# Recognition of ribosomal protein bS18 by an antibody Fv

The target is bS18, an RNA-binding protein of the small subunit of the bacterial ribosome. The site is a helical stretch and its neighboring loops, where basic side chains border a hydrophobic patch.

Target sequence: MTTANTNETAAAAAAKNRRNKKKKRVCAFCADNIDRIDYKDVARLRKYITERGKILPRRITGNCARHQRQLTKAIKRARQIALLPYTVE

Starting Fv: VH: QVQLVQSGAEVKKPGSSVKVSCKASGGNFRGDAIHWVRQAPGQGLEWMGIIAILVGSSYYNQRFKGRVTITADESTSTAYMELSSLRSEDTAVYYCARTDIEDDSGLYIDVWGQGTLVTVSS VL: DIVMTQTPLSLSVTPGQPASISCRSSQSLVDDDGDNQLHWYLQKPGQSPQLLIYEASNRFSGVPDRFSGSGSGTDFTLKISRVEAEDVGVYYCMQSVKMPRTFGQGTKLEIK

Predicted structure:
Amino acid sequence: MTTANTNETAAAAAAKNRRNKKKKRVCAFCADNIDRIDYKDVARLRKYITERGKILPRRITGNCARHQRQLTKAIKRARQIALLPYTVE
Amino acid sequence: QVQLVQSGAEVKKPGSSVKVSCKASGGNFRGDAIHWVRQAPGQGLEWMGIIAILVGSSYYNQRFKGRVTITADESTSTAYMELSSLRSEDTAVYYCARTDIEDDSGLYIDVWGQGTLVTVSS
Amino acid sequence: DIVMTQTPLSLSVTPGQPASISCRSSQSLVDDDGDNQLHWYLQKPGQSPQLLIYEASNRFSGVPDRFSGSGSGTDFTLKISRVEAEDVGVYYCMQSVKMPRTFGQGTKLEIK
Repeated sequence: MTTANTNETAAAAAAKNRRNKKKKRVCAFCADNIDRIDYKDVARLRKYITERGKILPRRITGNCARHQRQLTKAIKRARQIALLPYTVE
Repeated sequence: QVQLVQSGAEVKKPGSSVKVSCKASGGNFRGDAIHWVRQAPGQGLEWMGIIAILVGSSYYNQRFKGRVTITADESTSTAYMELSSLRSEDTAVYYCARTDIEDDSGLYIDVWGQGTLVTVSS
Repeated sequence: DIVMTQTPLSLSVTPGQPASISCRSSQSLVDDDGDNQLHWYLQKPGQSPQLLIYEASNRFSGVPDRFSGSGSGTDFTLKISRVEAEDVGVYYCMQSVKMPRTFGQGTKLEIK
């Protein structure tokens, strides 16, 4: 029992160390285990839009490419049904 | 089955305002976006604006430039369109119509109200 | 605004004959998912519009299979394989890819 738990903990620690070296670009959606971004989740999407309604770029969000594409699509769809505002000057 | 039932016909004078109601039944009103579309006699369809019930936010066709206001009351499952500073050119049948936001298949209108005739005359 | 142009504006058809209506847009109607956000409606005399075809080619529930839609991008067609008396009315295309939503001018279908 103890030996098996120690081995799994050691393997988990090694995997965690490799992930820690990439933490500066940790995607919030990956961290929350979100597979698909729901365009109806307005409160979450609004966090990625500036006060002027612009979508925040990856360099600001830190999201992975997959989730950033999903996020952009979700925000654009939400705009088309009036769930989110368009960009203002 | 979702149904949209609109308020009755109105006769208005130029310069006044009209407020048309649209009561939804048979569905989940929070999962709807309600459009307003008008049709002048013998003419085509003109899109006026939309409200997303979930968040209460609206978007207006700039052609109406501040004259149209679209609101909703979730407690009565009713959407409203108010058009101010009425002109004779605003004589039309006004339709409410819905898009099911919970349906992931598209952004089309699938249900229409019966229409409300608004006549603007001196 | 995206301009939607329908042709013809009026169509007179003998019962049982086919009919074809064109809708052209000033900009692509393809959304970020690759879907054509183009929809067809019929307004029968004295009635509200009703949905026939959504996303260019999908027949809405309850619509007879003699109605079909095709096209992509900026060029779309609605076809009726055999026109029946109940098909009379005005046909509209509408785009939902951008705000504001815009409709074609309408095509009036009459029985000869």

Antibody residues are marked HC for the heavy chain or LC for the light chain, and unmarked residues belong to the target. Numbering runs sequentially along each chain. All structures and binding effects described here come from calculation rather than experiment.

At the start, the heavy chain covers target I81, A82 and L83 and reaches Y39, K40 and V42. The light chain meets K73, K76 and Q80 on the helix, and both chains touch Y86. Each round is compared with the baseline, the best design up to that point.

## Round 1: HC I50F

HC I50, in CDR-H2, rests against target I81, and HC I50F replaces it with an aromatic ring. Predicted affinity falls sharply, and the mutation is dropped. The variant cannot be placed reliably on the target. A plausible reading is that the space around I81, shared with HC A33 and HC T99, is too tight for phenylalanine.

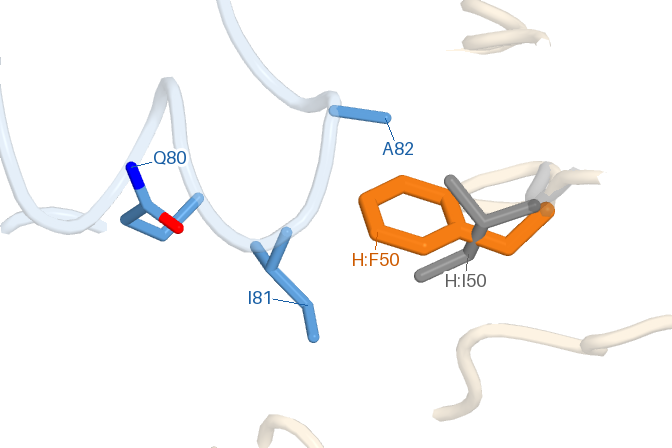
HC I50F, overlaid on the baseline pose, with the old side chain in gray, the new one in orange and target Q80, I81 and A82 in blue. Dashes in these pictures mark polar contacts in a single prediction; the description keeps to bonds found in a majority of the models.

## Round 2: LC K98T

LC K98T removes a positive charge from CDR-L3, at a residue whose backbone hydrogen-bonds to target Q80. Predicted affinity is essentially unchanged, so lysine stays. Threonine makes the same bond, as might be expected of a contact that uses only the antibody's main chain.

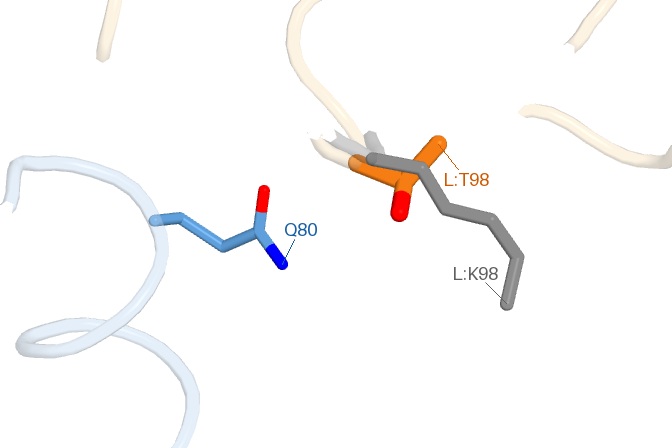
LC K98T beside target Q80.

## Round 3: HC E102N

HC E102, in CDR-H3, only grazes target K40 despite their opposite charges. HC E102N substitutes a shorter, neutral amide. The mutation is predicted to stabilize the complex greatly and enters the baseline.

HC N102 lies against K40, and the backbone of HC D103 gains a hydrogen bond to R77, while HC I101 loses contact with I81. The loop appears to settle differently, and a closer fit may be worth more here than a loosely placed charge.

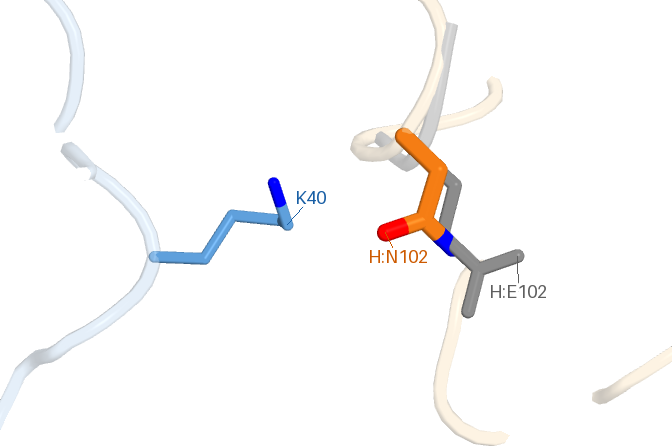
HC E102N beside target K40.

## Round 4: HC I101P/D103G/L107V

HC I101P/D103G/L107V alters three CDR-H3 residues. HC I101 touches target K40 and hydrogen-bonds through its backbone to Y39, the HC D103 backbone bonds to R77, and HC L107 lies along R77 and Q80. The combination is computed to be highly unfavorable and is discarded.

No dependable binding geometry emerges. Proline restricts the backbone and lacks an amide hydrogen, glycine adds flexibility, and valine has less reach than leucine. Any of these could unsettle the loop.

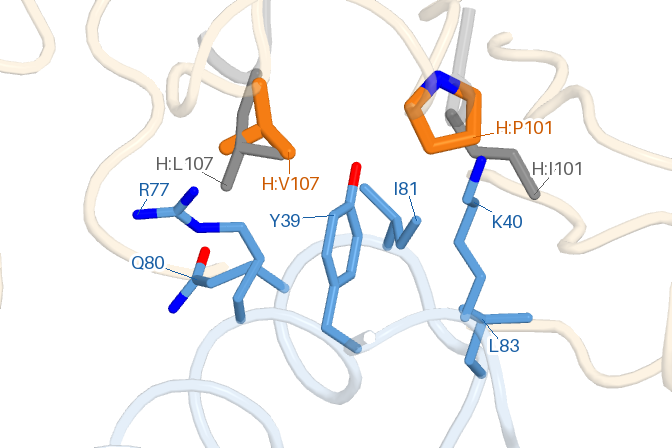
The HC I101P/L107V mutations with target Y39, K40, R77, Q80, I81 and L83.

## Round 5: HC S105F/L107T and LC D33S

HC S105 skims target R77, HC L107 contacts R77 and Q80, and LC D33 in CDR-L1 forms a salt bridge with K73. With HC S105F/L107T and LC D33S, predicted affinity is much lower, and the baseline stands.

HC F105 still only skims R77, HC T107 shifts to I81, and HC I101 regains I81. LC S33 scarcely reaches K73. Losing both the salt bridge and leucine's cover of the helix probably matters, though the effects cannot be separated.

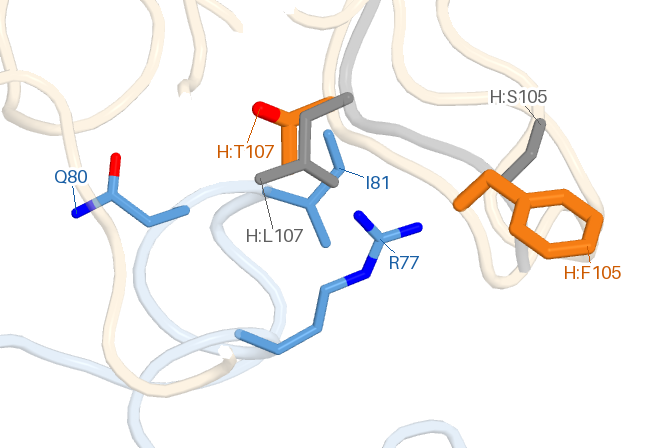
The HC S105F/L107T mutations with target R77, Q80 and I81.

## Round 6: LC M99Q

LC M99, in CDR-L3, sits against target Q80 and Y86 and hydrogen-bonds to Q80 through its backbone. LC M99Q makes the side chain polar at similar length. The change is expected to hurt binding and is not kept.

Glutamine bonds to the Q80 backbone and still meets Y86, and HC I101 again touches I81. These contacts do not explain the decline, though partly burying an amide may carry a cost.

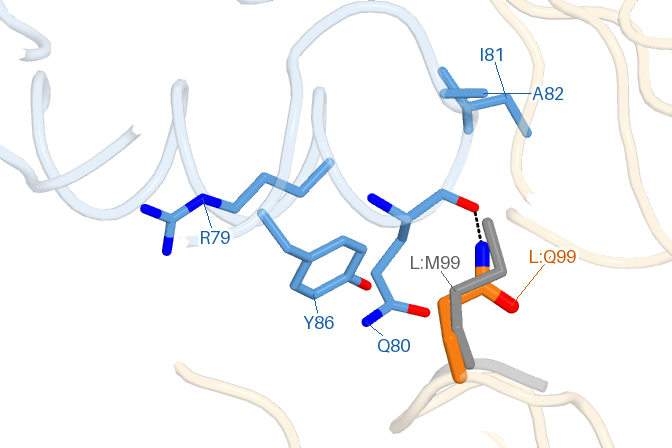
LC M99Q among target R79, Q80, I81, A82 and Y86.

## Round 7: HC I50S

HC I50S puts a small polar residue in place of the isoleucine that touches target I81. This is predicted to destabilize the complex severely, so isoleucine remains. The variant's position on the target is uncertain. Taken with the phenylalanine result, this suggests a need for enough hydrocarbon to cover I81 without crowding it.

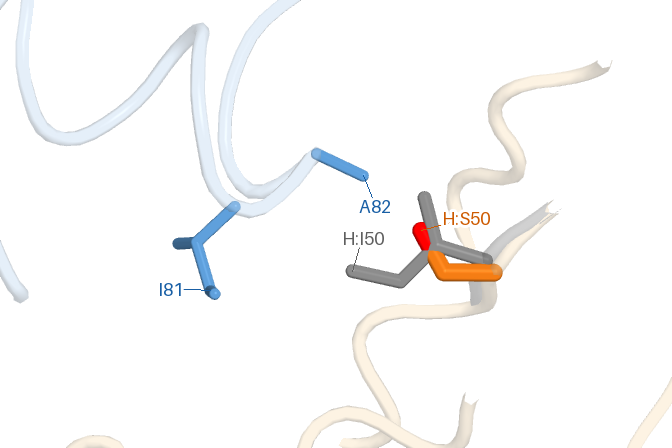
HC I50S, overlaid on the baseline pose, near target I81 and A82.

## Round 8: HC G106D

HC G106, in CDR-H3, makes marginal contact with target R77, and HC G106D introduces an acid there. Predicted affinity falls steeply, and glycine is retained.

The aspartate finds no lasting partner. HC I101 and HC N102 lose K40, and HC D103 loses its bond to R77, although HC I101 gains I81 and LC D32 gains K73. Glycine may permit a loop shape that aspartate disfavors, even with an opposite charge nearby.

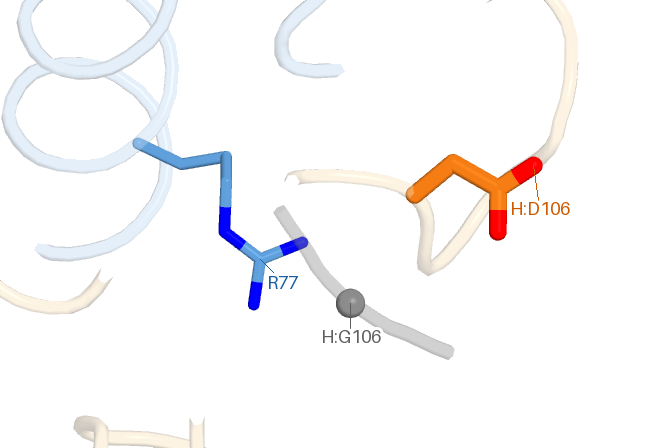
HC G106D beside target R77.

## Round 9: LC M99L

LC M99L exchanges the flexible methionine against target Q80 and Y86 for a branched hydrocarbon. Predicted affinity rises, and the mutation joins HC E102N in the baseline.

Leucine keeps contact with Q80 and Y86 and adds A82, while its backbone hydrogen bond moves from Q80 to Y86. Since glutamine fares worse than methionine, the position seems to prefer a compact, nonpolar side chain.

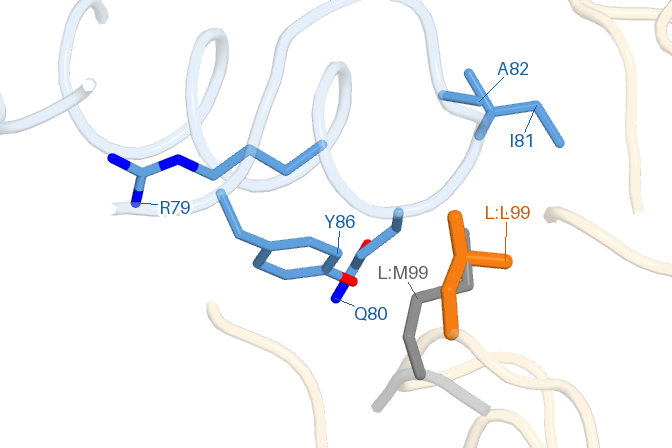
LC M99L among target R79, Q80, I81, A82 and Y86.

## Round 10: LC K98Q

In this baseline, LC K98 merely brushes target Y86. LC K98Q replaces its charge with an amide. The computed effect is negligible, and the baseline is unchanged. Glutamine is just as peripheral, which agrees with the threonine result in suggesting that this side chain contributes little.

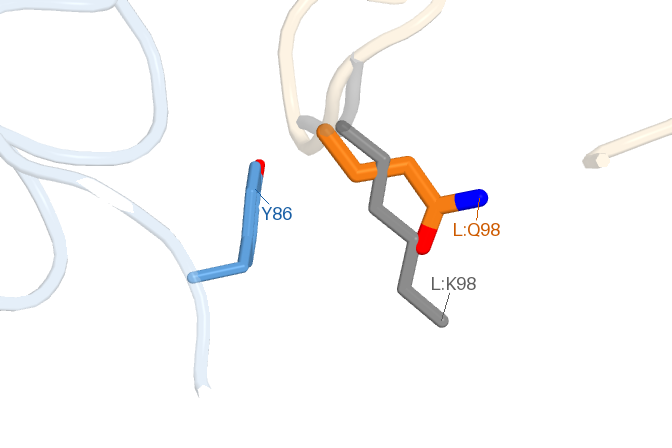
LC K98Q beside target Y86.

## Round 11: HC A52R

The methyl group of HC A52, in CDR-H2, meets target A82 and L83. HC A52R installs a long, positively charged side chain. It is computed to be very unfavorable, and alanine stays. No trustworthy bound arrangement is found, but arginine probably has neither room nor a compensating charge in this hydrophobic patch.

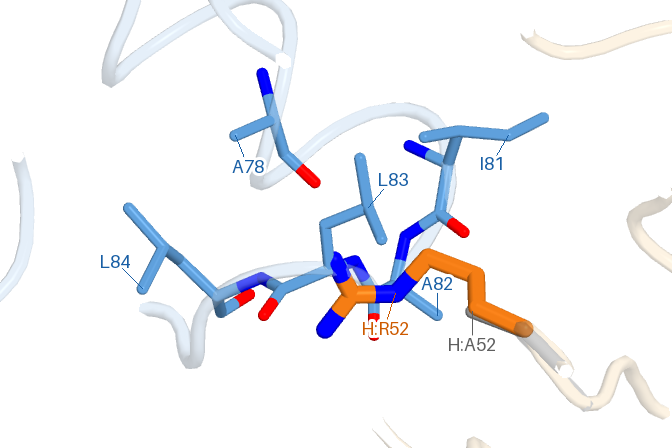
HC A52R, overlaid on the baseline pose, with target A78, I81, A82, L83 and L84.

## Round 12: LC V97L

LC V97, in CDR-L3, hydrogen-bonds to target Q80 through its backbone, and LC V97L enlarges its side chain by one carbon. Predicted affinity holds about level, so the mutation is not adopted in this round. The bond persists, apparently indifferent to which of the two side chains is present.

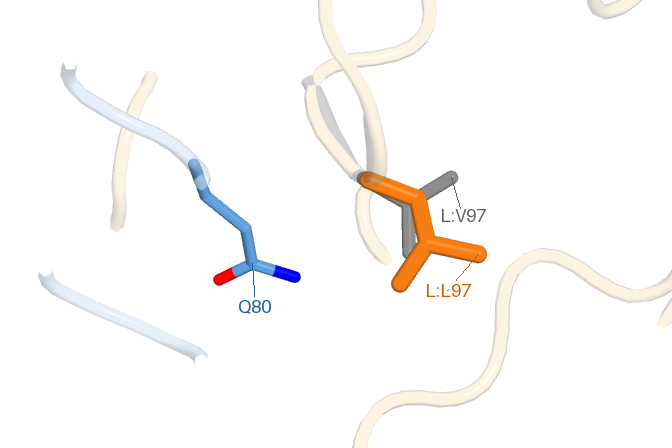
LC V97L beside target Q80.

## Round 13: LC S96G/V97L/R101Y

LC S96G/V97L/R101Y changes CDR-L3 around target Q80. LC S96 touches that residue lightly, the LC V97 backbone bonds to it, and LC R101 bonds to its main chain. The set is expected to help binding, and all three mutations enter the baseline.

The LC G96 backbone now bonds to Q80, LC L97 only grazes Q80 and Y86, and LC Y101 preserves the main-chain bond. LC Q37 gains a hydrogen bond to Q80 as LC L99 loses contact with it. HC I101 settles against I81, and LC D32 against K76.

Glycine may make room for Q80, and removing arginine may ease repulsion from a basic target. LC V97L alone is neutral, but no single mutation can be credited with the gain.

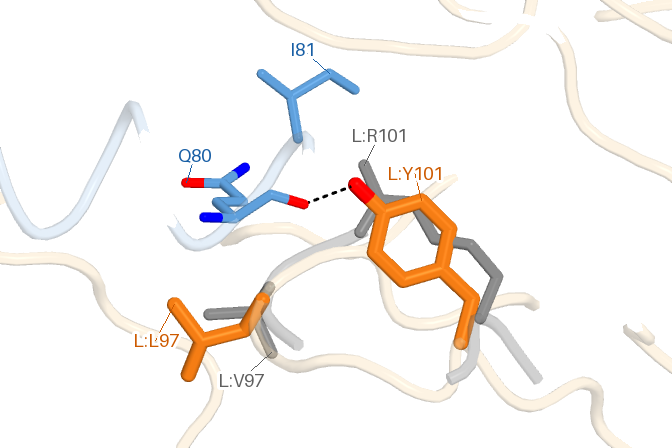
The LC V97L/R101Y mutations with target Q80 and I81.

## Round 14: HC V55L/T99M and LC G96L

HC V55L/T99M and LC G96L enlarge three interface residues. HC V55 in CDR-H2 contacts target V42 and L83, HC T99 in CDR-H3 contacts I81, and the LC G96 backbone bonds to Q80. Predicted affinity is far lower, and none is kept. The model cannot settle on how this variant binds. Crowding is a likely cause, but it could arise at any of the three positions.

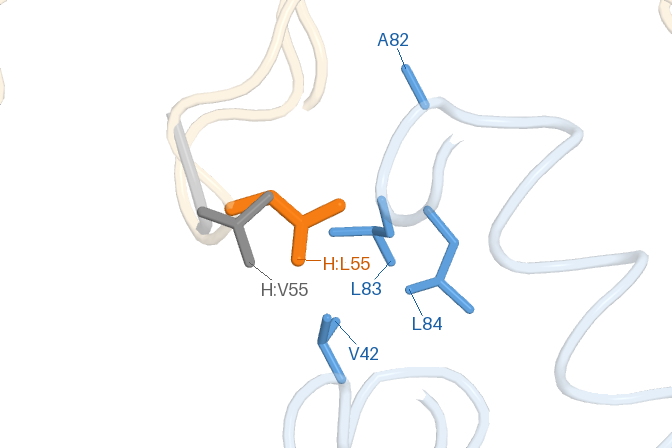
HC V55L, overlaid on the baseline pose, with target V42, A82, L83 and L84.

## Round 15: LC D32Y

LC D32, in CDR-L1, lies against target K76 and forms a salt bridge with it. LC D32Y trades the acid for an aromatic ring. Predicted affinity hardly moves, and aspartate stays. Tyrosine spreads across T72, K73 and K76, so broader surface contact may offset the lost ion pair.

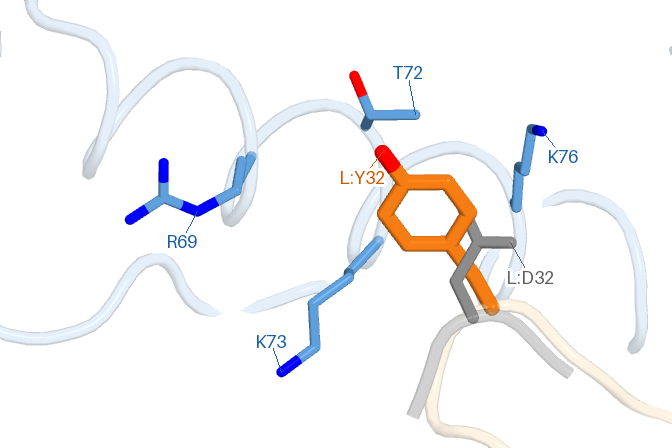
LC D32Y with target R69, T72, K73 and K76.

## Round 16: LC D32Q

LC D32Q replaces the same partner of target K76 with a neutral amide. The mutation is computed to be roughly neutral and is left out. Glutamine rests against K73 and K76. Together with tyrosine, it suggests that this salt bridge is replaceable, perhaps because water competes for both charges.

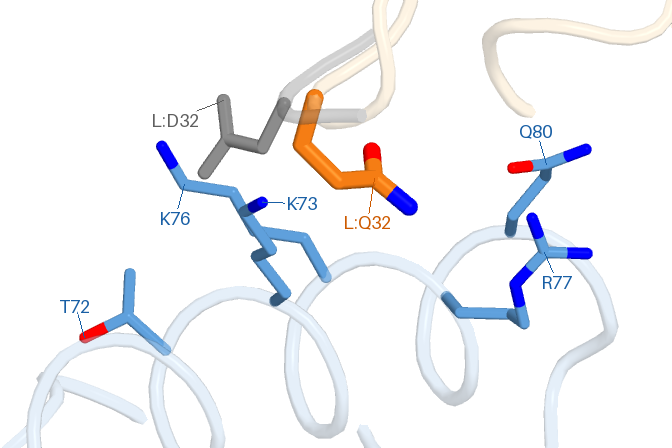
LC D32Q with target T72, K73, K76, R77 and Q80.

## Round 17: LC K98Q

LC K98Q is now made in the remodeled CDR-L3, where lysine still has only glancing contact with target Y86. Predicted affinity is again about the same, and the baseline holds. Glutamine likewise brushes Y86. HC L107 loses contact with Q80, with no evident penalty.

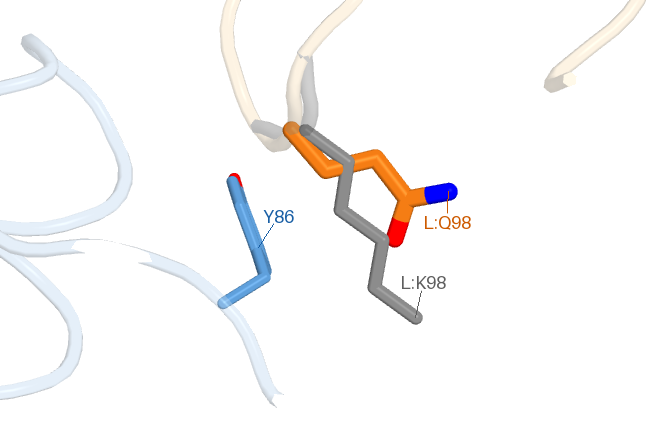
LC K98Q next to target Y86.

## Round 18: HC T99V/I101W and LC D32E

HC T99 touches target I81, HC I101 contacts K40 and I81 while its backbone bonds to Y39, and LC D32 pairs with K76. Together, HC T99V/I101W and LC D32E are predicted to destabilize the complex strongly, and they are set aside.

The bound structure is too uncertain to assign contacts. Tryptophan's bulk is a reasonable suspect, since valine resembles threonine in size and LC D32 tolerates other replacements, but its effect is not isolated.

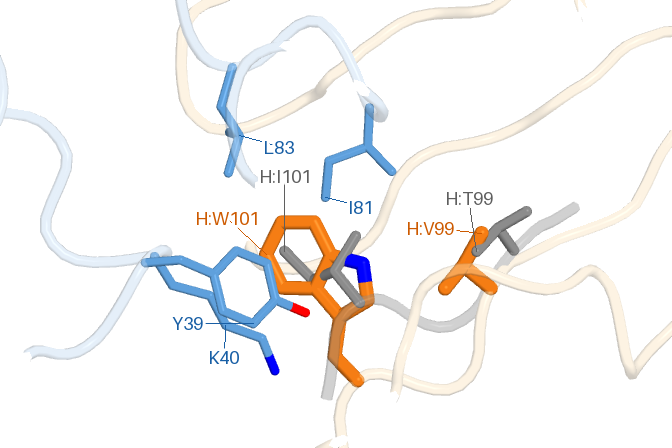
The HC T99V/I101W mutations with target Y39, K40, I81 and L83.

## The resulting design

The best design carries HC E102N and LC S96G/V97L/M99L/R101Y. Its predicted affinity is much higher than that of the starting Fv, and its interface is modeled with confidence.

Final Fv: VH: QVQLVQSGAEVKKPGSSVKVSCKASGGNFRGDAIHWVRQAPGQGLEWMGIIAILVGSSYYNQRFKGRVTITADESTSTAYMELSSLRSEDTAVYYCARTDINDDSGLYIDVWGQGTLVTVSS VL: DIVMTQTPLSLSVTPGQPASISCRSSQSLVDDDGDNQLHWYLQKPGQSPQLLIYEASNRFSGVPDRFSGSGSGTDFTLKISRVEAEDVGVYYCMQGLKLPYTFGQGTKLEIK

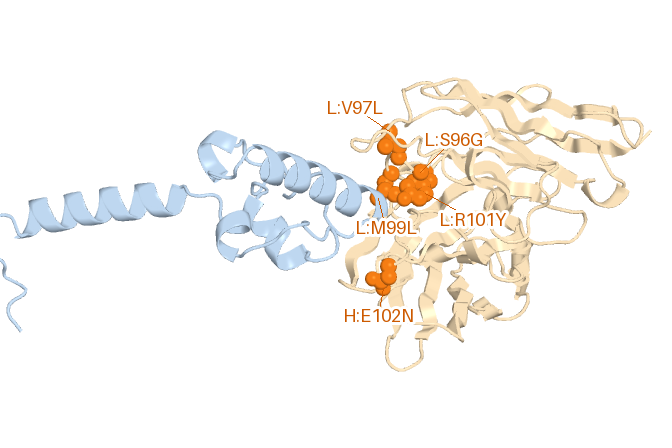
The final complex, with the target in pale blue, the Fv in pale orange and side chains that differ from the start as orange spheres.

## What bS18 asks of a binder

The predictions favor a close fit of small and medium side chains over the hydrophobic patch. HC A33, HC I50, HC T99 and HC I101 surround target I81, while HC A52, HC L54 and HC V55 cover L83. The clearest preferences are for isoleucine over phenylalanine or serine at HC 50, and for alanine over arginine at HC 52.

In CDR-H3, they favor neutral asparagine at HC 102 against K40 and glycine at HC 106. Aliphatic residues at HC 101 and HC 107 also seem worth preserving, although that evidence comes from combined mutations. In CDR-L3, they favor leucine at LC 99 against A82 and Y86, and a loop that combines LC G96 with LC Y101 to hydrogen-bond to Q80.

Acidic LC D31, LC D32 and LC D33 pair with the basic face formed by K73, K76 and R77, yet charge alone is a poor guide. LC 32 accepts tyrosine or glutamine, and LC 97 and LC 98 also tolerate the replacements tried. The predictions argue against adding bulk over the hydrophobic patch, placing polar side chains at HC 50 or LC 99, and exchanging HC G106 for an acid simply because R77 is near.